User: My target is large ribosomal subunit protein bL9 from Actinomycetota. Where does my minibinder sit on it?

Target: MKVILRSDVNGVGKRGDVCDVADGYARNYLMPKGLAMKATAGAGSQAMAMRRSRDAKDATARAAATAIASKLVPTRISIAVRAGAEGKLFGSVTTTDIVEAVEAQTGIELDRRQLHLTEPIRTVGEHSVAARLHPEVEFPISLDIVAQ

Starting binder: SGDGMSEAEFRRRARIFMRLLRAPAADGAPRDALERFYRMYRSKLRSPRRRRELERLFEEVLAAQ

Structure prediction before any mutation:
Amino acid sequence: MKVILRSDVNGVGKRGDVCDVADGYARNYLMPKGLAMKATAGAGSQAMAMRRSRDAKDATARAAATAIASKLVPTRISIAVRAGAEGKLFGSVTTTDIVEAVEAQTGIELDRRQLHLTEPIRTVGEHSVAARLHPEVEFPISLDIVAQ
Amino acid sequence: SGDGMSEAEFRRRARIFMRLLRAPAADGAPRDALERFYRMYRSKLRSPRRRRELERLFEEVLAAQ
Repeated sequence: MKVILRSDVNGVGKRGDVCDVADGYARNYLMPKGLAMKATAGAGSQAMAMRRSRDAKDATARAAATAIASKLVPTRISIAVRAGAEGKLFGSVTTTDIVEAVEAQTGIELDRRQLHLTEPIRTVGEHSVAARLHPEVEFPISLDIVAQ
Repeated sequence: SGDGMSEAEFRRRARIFMRLLRAPAADGAPRDALERFYRMYRSKLRSPRRRRELERLFEEVLAAQ
């Protein structure tokens, strides 16, 4: 059965895609859940409108993410922490700490889920954290971890 | 290619990469930060052709600094 997806469905496709799926899967899961609709003669115009809306929304999100990145890439974010011997922190700097520091110093509100640390930050000095604000907009934020 | 990235998506990312590296700053971005950004983006590419193109773009940014 051919269906038009109303939402992104993992392993099937994205909103606005025309997919050929098993009849039972369409009738018993996708359509009852509002995730797809039957691909009828009139549905082609609705599919095009959904794809256009999806693409416009994605382009808008990408532009907003790029604007934020253009402000953050050249910026060094300072985080003052308590440190013990030889510049070792008593704990670690978390993504929550970074989000708070970015907002305090730049006014930019990030979500901690947009940040990815490969390893915990446990020393003073220069560090970075990966930020992914959009699938196509990923960049490092430069951090300066200083002893308080 | 093995990247899972369309050619259109690669070109969009490359334009964004160049725009971000060339963003105005009082003293320019530190070289270590630029190199870190380059390595992060390069790690997303498996195609030797795309890696070579990215390296060329990065060298252009460094030369203009």

Advisor: Its first two helices cover a site combining a target helix, bearing Arg62, Ser70 and Val73, with the strand through Glu138, Phe139 and Pro140 and the loop residues Pro74 and Glu136. All structures and binding effects here are computed from a model's assessment of the interface, not measured.

User: What does the binder swap Ile16→Ala do in the first round?

Advisor: It ranks far worse. Ile16, in helix 1, rests against target Arg62, and with alanine this design has no reliable placement.

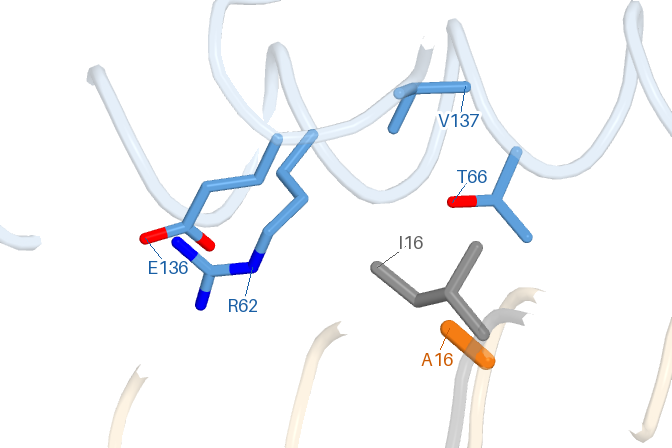
Ile16→Ala overlaid on the earlier pose, with the old side chain gray, the new orange, and target Arg62 and Glu136 blue. Dashes in these pictures mark polar contacts in a single prediction; a bond that most other predictions lack is treated as absent in the text.

User: And Ala23→Phe?

Advisor: This is predicted to destabilize the complex greatly. Ala23 in helix 1 only grazes target Ser70. A ring may not fit there, though the resulting pose is too uncertain to tell.

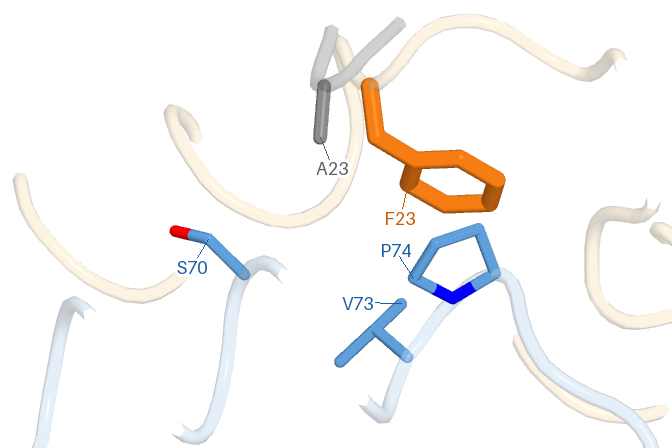
Ala23→Phe near target Ser70, Val73 and Pro74.

User: What about Arg12→Tyr/Arg13→Asn/Pro24→Ala?

Advisor: That ranks worse, with no dependable pose. In helix 1, Arg12 forms a salt bridge with target Glu136, Arg13 hydrogen-bonds to the target's Pro135 backbone, and Pro24 brushes target Pro74. Losing polar contacts may matter, but no swap is isolated.

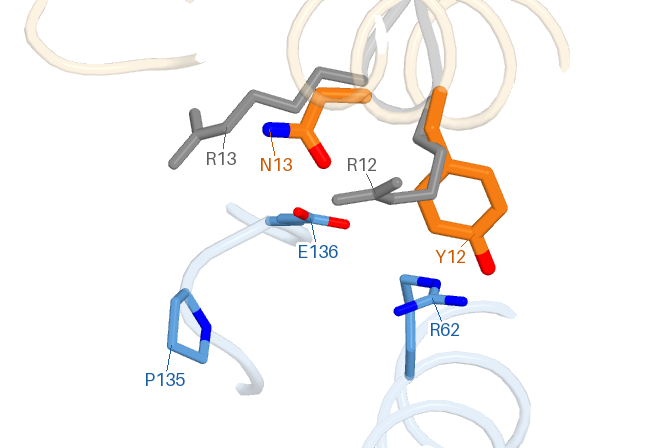
Arg12→Tyr/Arg13→Asn overlaid on the earlier pose, near target Arg62, Pro135 and Glu136.

User: Leu20→His/Phe37→Tyr?

Advisor: The expected result is a much weaker binder, without a settled pose. Leu20 lies against target Ala69, Ser70 and Val73, and Phe37 against target Val73, Phe139 and Pro140. Both swaps add polarity to a largely nonpolar patch, and either could be responsible.

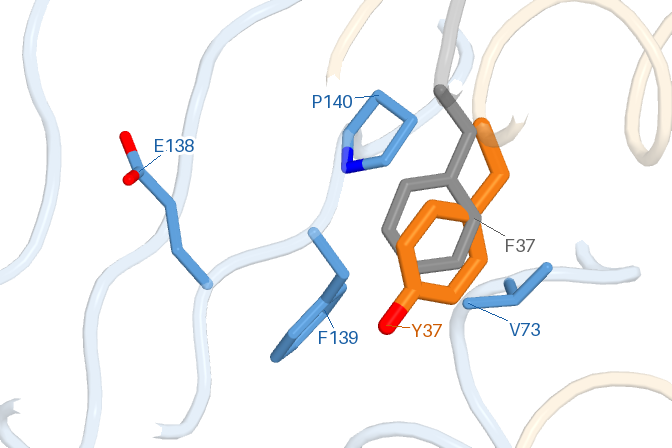
Phe37→Tyr near target Val73, Phe139 and Pro140.

User: Phe37→Tyr/Met40→Phe?

Advisor: This helix 2 pair ranks better and becomes the current lead. Tyr37 keeps the old ring's contacts, while Phe40 retains target Glu138, Phe139 and Pro140 and adds Ala130, perhaps covering the strands more fully. Tyrosine being tolerated here casts suspicion on His20 in the previous round.

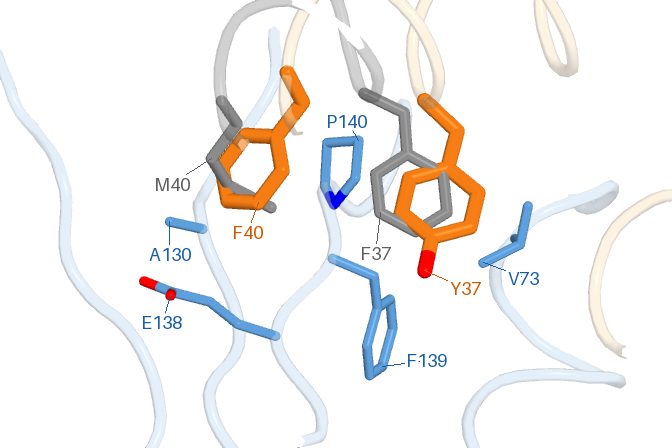
Phe37→Tyr/Met40→Phe near target Val73, Ala130, Phe139 and Pro140.

User: How does Met18→Val/Pro24→Met/Glu55→Arg fare?

Advisor: It is predicted to bind better, and all three swaps carry forward. Pro24 touches only target Pro74, whereas Met24 also reaches Ser70 and Val73. That longer nonpolar side chain is a plausible cause, though binder positions 18 and 55, without steady target contacts, could contribute indirectly.

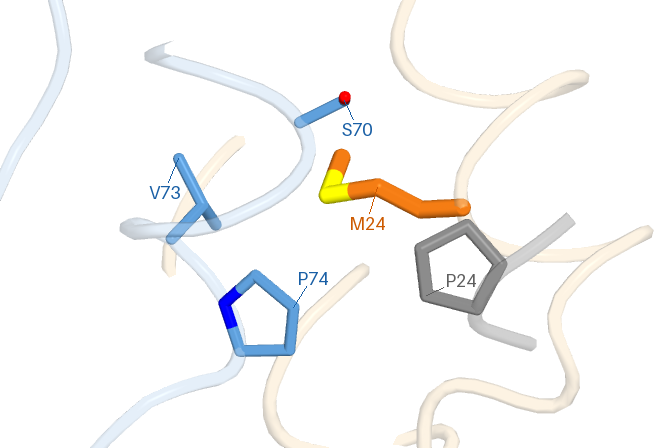
Pro24→Met near target Ser70, Val73 and Pro74.

User: Phe40→Glu?

Advisor: It is computed to be highly unfavorable. Glutamate keeps target Pro140 and hydrogen-bonds to Ser128, but gives up Ala130, Glu138 and Phe139. A polar link apparently cannot replace the ring's broad packing.

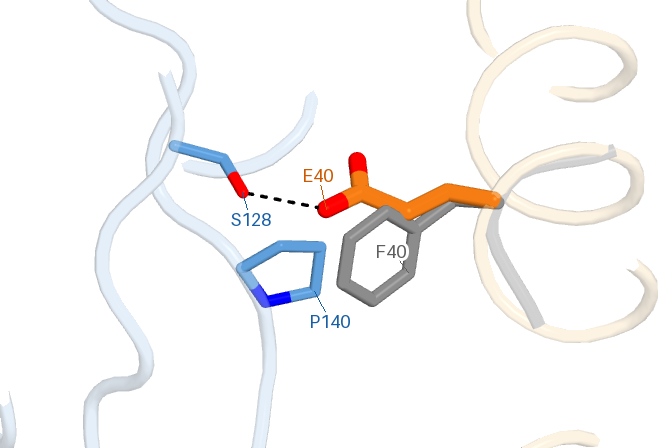
Phe40→Glu near target Ser128 and Pro140, with the old binder overlaid on the new pose.

User: Ile16→Lys/Arg36→Lys?

Advisor: The pair ranks far worse. Lys36 keeps arginine's hydrogen bond to target Ser142. Lys16 still touches target Glu136 but leaves Arg62, and binder Arg12 loses its salt bridge. Repulsion from target Arg62 is possible, but the swaps' effects cannot be separated.

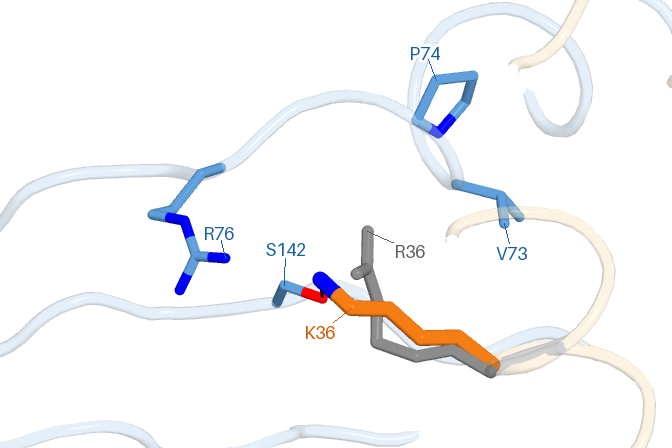
Arg36→Lys near target Val73, Arg76 and Ser142.

User: What does Ile16→Ala do on the current lead?

Advisor: Here it is predicted to stabilize the complex, and it is kept. Ala16 drops target Arg62 but retains Glu136, while binder Lys44 gains packing against target Glu138. These contacts do not clearly explain the reversal from the first round, which suggests that a swap's value depends on the surrounding sequence.

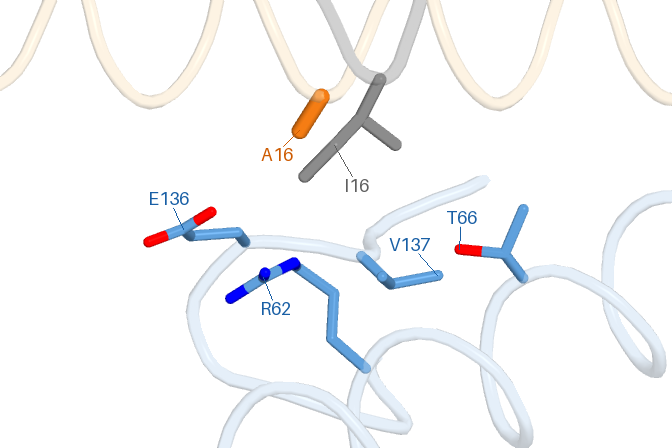
Ile16→Ala near target Arg62, Thr66 and Glu136.

User: Met24→Trp/Arg36→Glu?

Advisor: Predicted binding is far worse, and the placement becomes uncertain. Met24 lies on target Ser70 and Val73, while Arg36 hydrogen-bonds to target Ser142 and the Val73 backbone. Tryptophan may be too bulky, or the problem may be glutamate's inability to donate hydrogen bonds.

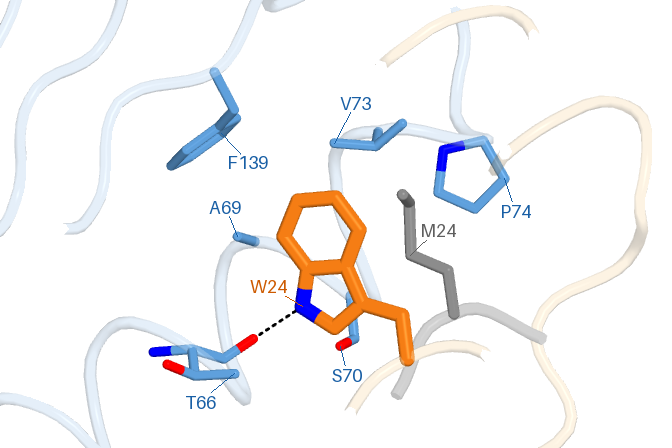
Met24→Trp near target Ser70, Val73 and Pro74.

User: Leu20→Asn/Asp27→Arg?

Advisor: This ranks worse. Leucine's packing against target Thr66, Ala69 and Ser70 gives way to hydrogen bonds with Thr66 and the Glu136 backbone. Arg27 touches target Ser70 but lacks aspartate's hydrogen bond to it. Either helix 1 trade could be costly.

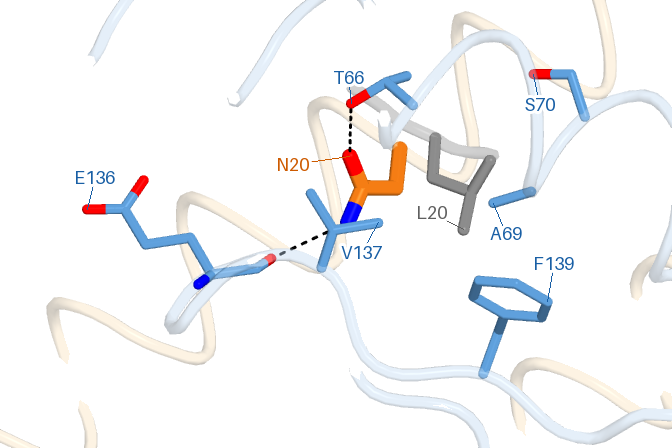
Leu20→Asn near target Thr66, Ala69, Ser70 and Glu136.

User: How about Arg19→Lys/Ala29→Leu/Tyr37→Arg?

Advisor: Together they are computed to be very unfavorable, leaving no trustworthy pose. In the current lead, Arg19 sits near target Arg62, the loop's Ala29 touches target Pro74, and Tyr37 meets target Phe139. Lost aromatic packing is one possible explanation.

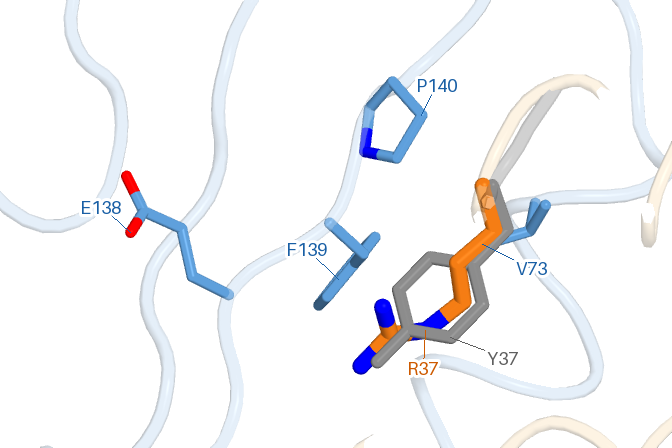
Tyr37→Arg overlaid on the earlier pose, near target Val73 and Phe139.

User: And Tyr37→Arg alone?

Advisor: It also ranks far worse, so this swap suffices for a large drop. No convincing pose emerges. Target Phe139 seems to favor an aromatic neighbor over a flexible, charged one.

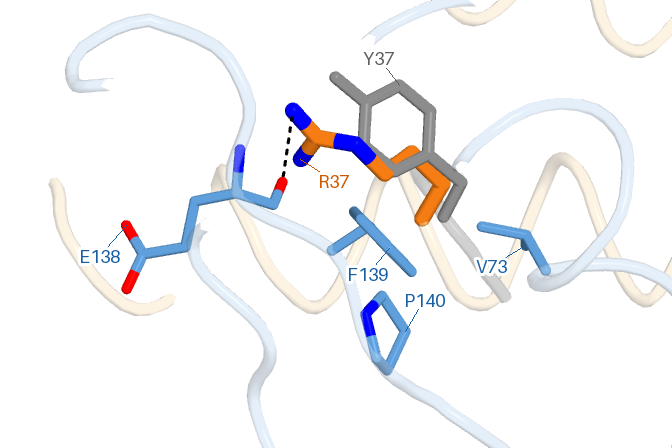
Tyr37→Arg near target Val73, Phe139 and Pro140.

User: Glu9→Gln?

Advisor: The ranking is essentially unchanged, so the current lead stays. Neither side chain makes steady target contact from this helix 1 position, which may be why its charge matters little.

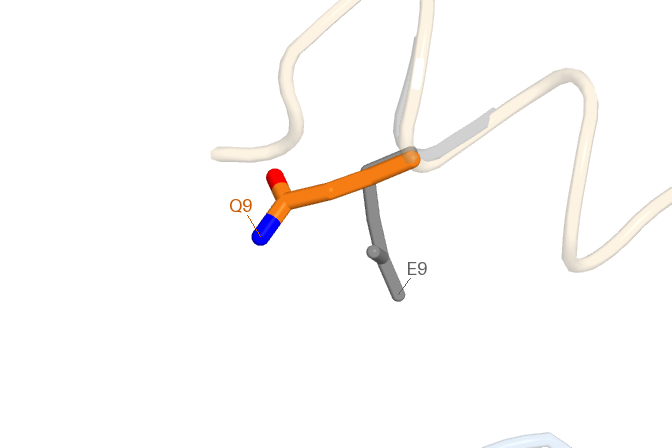
Glu9→Gln, with no target residue close enough to draw.

User: Arg13→Leu?

Advisor: This is expected to be a stronger binder and becomes the current lead. Arg13 sits near target Arg132, so leucine may relieve repulsion despite making no lasting contact itself. Elsewhere, binder Arg19 gains a salt bridge to target Glu136, and binder Leu20 trades target Ser70 for Phe139.

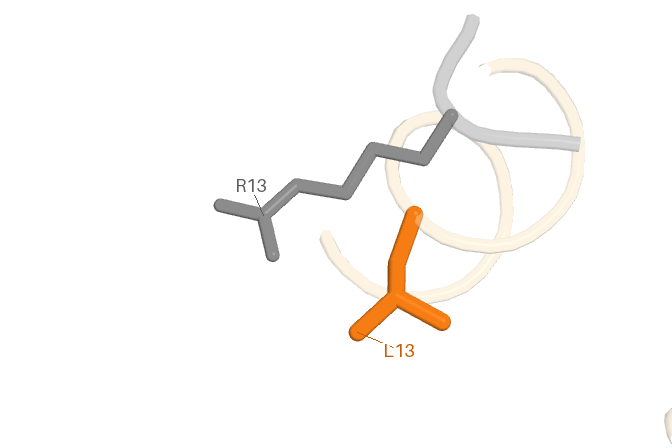
Arg13→Leu, with no target residue near enough to show.

User: Ala33→Tyr?

Advisor: It is predicted to bind worse. Ala33 in helix 2 nestles against target Val73 and Pro74, while tyrosine keeps only Pro74. Binder Leu20 also loses target Thr66, suggesting that the bulk disturbs the fit.

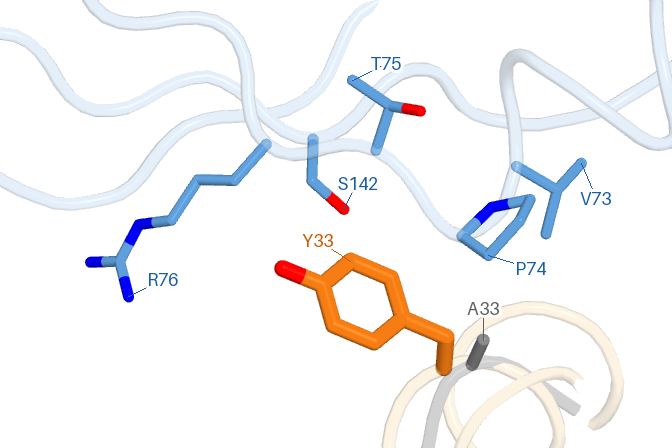
Ala33→Tyr near target Val73, Pro74 and Arg76.

User: Ala33→Glu?

Advisor: That is predicted to destabilize the complex severely. Alanine's fit against target Val73 and Pro74 gives way to an unresolved pose. A larger, charged group probably suits this close nonpolar contact poorly.

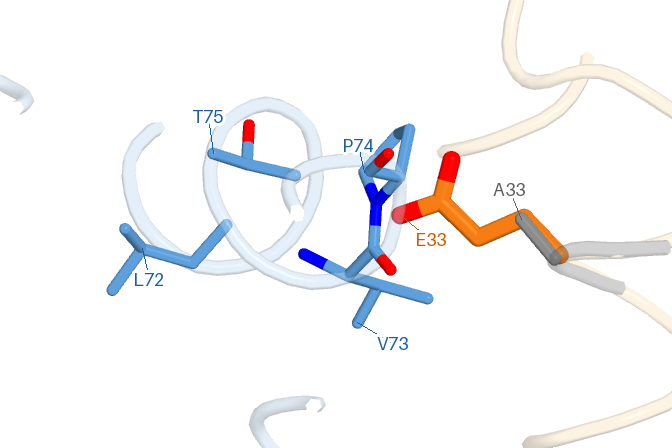
Ala33→Glu overlaid on the earlier pose, near target Val73 and Pro74.

User: Ala16→Val?

Advisor: It ranks about the same, and alanine stays. Both touch target Glu136, so the extra methyl groups appear to add little.

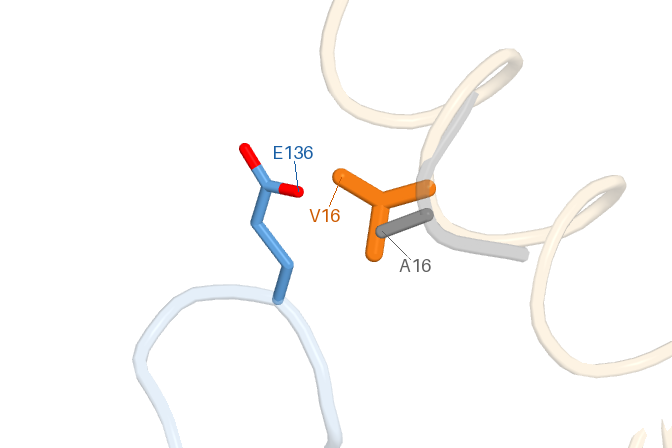
Ala16→Val beside target Glu136.

User: Which design ranks best overall?

Advisor: The one carrying Arg13→Leu/Ile16→Ala/Met18→Val/Pro24→Met/Phe37→Tyr/Met40→Phe/Glu55→Arg. It ranks far better than the start, and its interface is predicted with confidence.

Its sequence: SGDGMSEAEFRRLARAFVRLLRAMAADGAPRDALERYYRFYRSKLRSPRRRRELRRLFEEVLAAQ

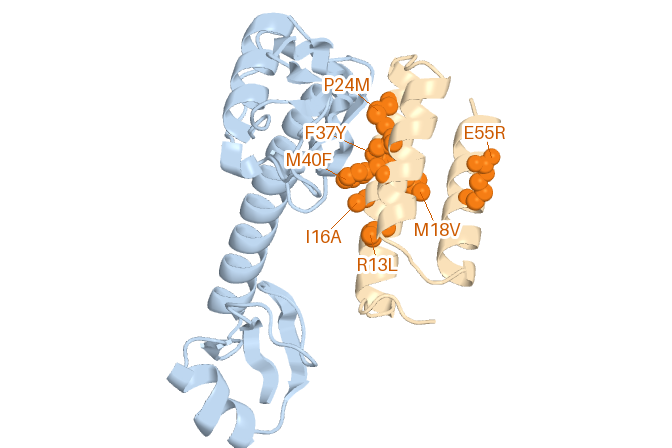
The whole final complex, with the target pale blue, the binder pale orange and the changed side chains as orange spheres.

User: What does this target want from a binder?

Advisor: The predictions favor a nonpolar center. On binder helix 2, that means aromatic rings at 37 and 40 over target Phe139 and its neighbors, and a small alanine at 33 against target Val73 and Pro74. On helix 1, they favor Leu20 and Met24 along the target helix, with alanine or valine at 16 in the improved background.

Polar links surround this center in the model, though none is tested alone. Binder Arg19 and Lys44 pair with target Glu136 and Glu138, respectively. Binder Asp27 hydrogen-bonds to target Ser70, Arg36 to target Ser142 and the Val73 backbone, and Tyr41 to the target's Glu138 backbone.

The predictions disfavor glutamate at binder positions 33 and 40, arginine at 37, bulk at 33, and arginine at 13 near target Arg132. Polar residues at 20 also look unfavorable, although that evidence comes only from combined swaps.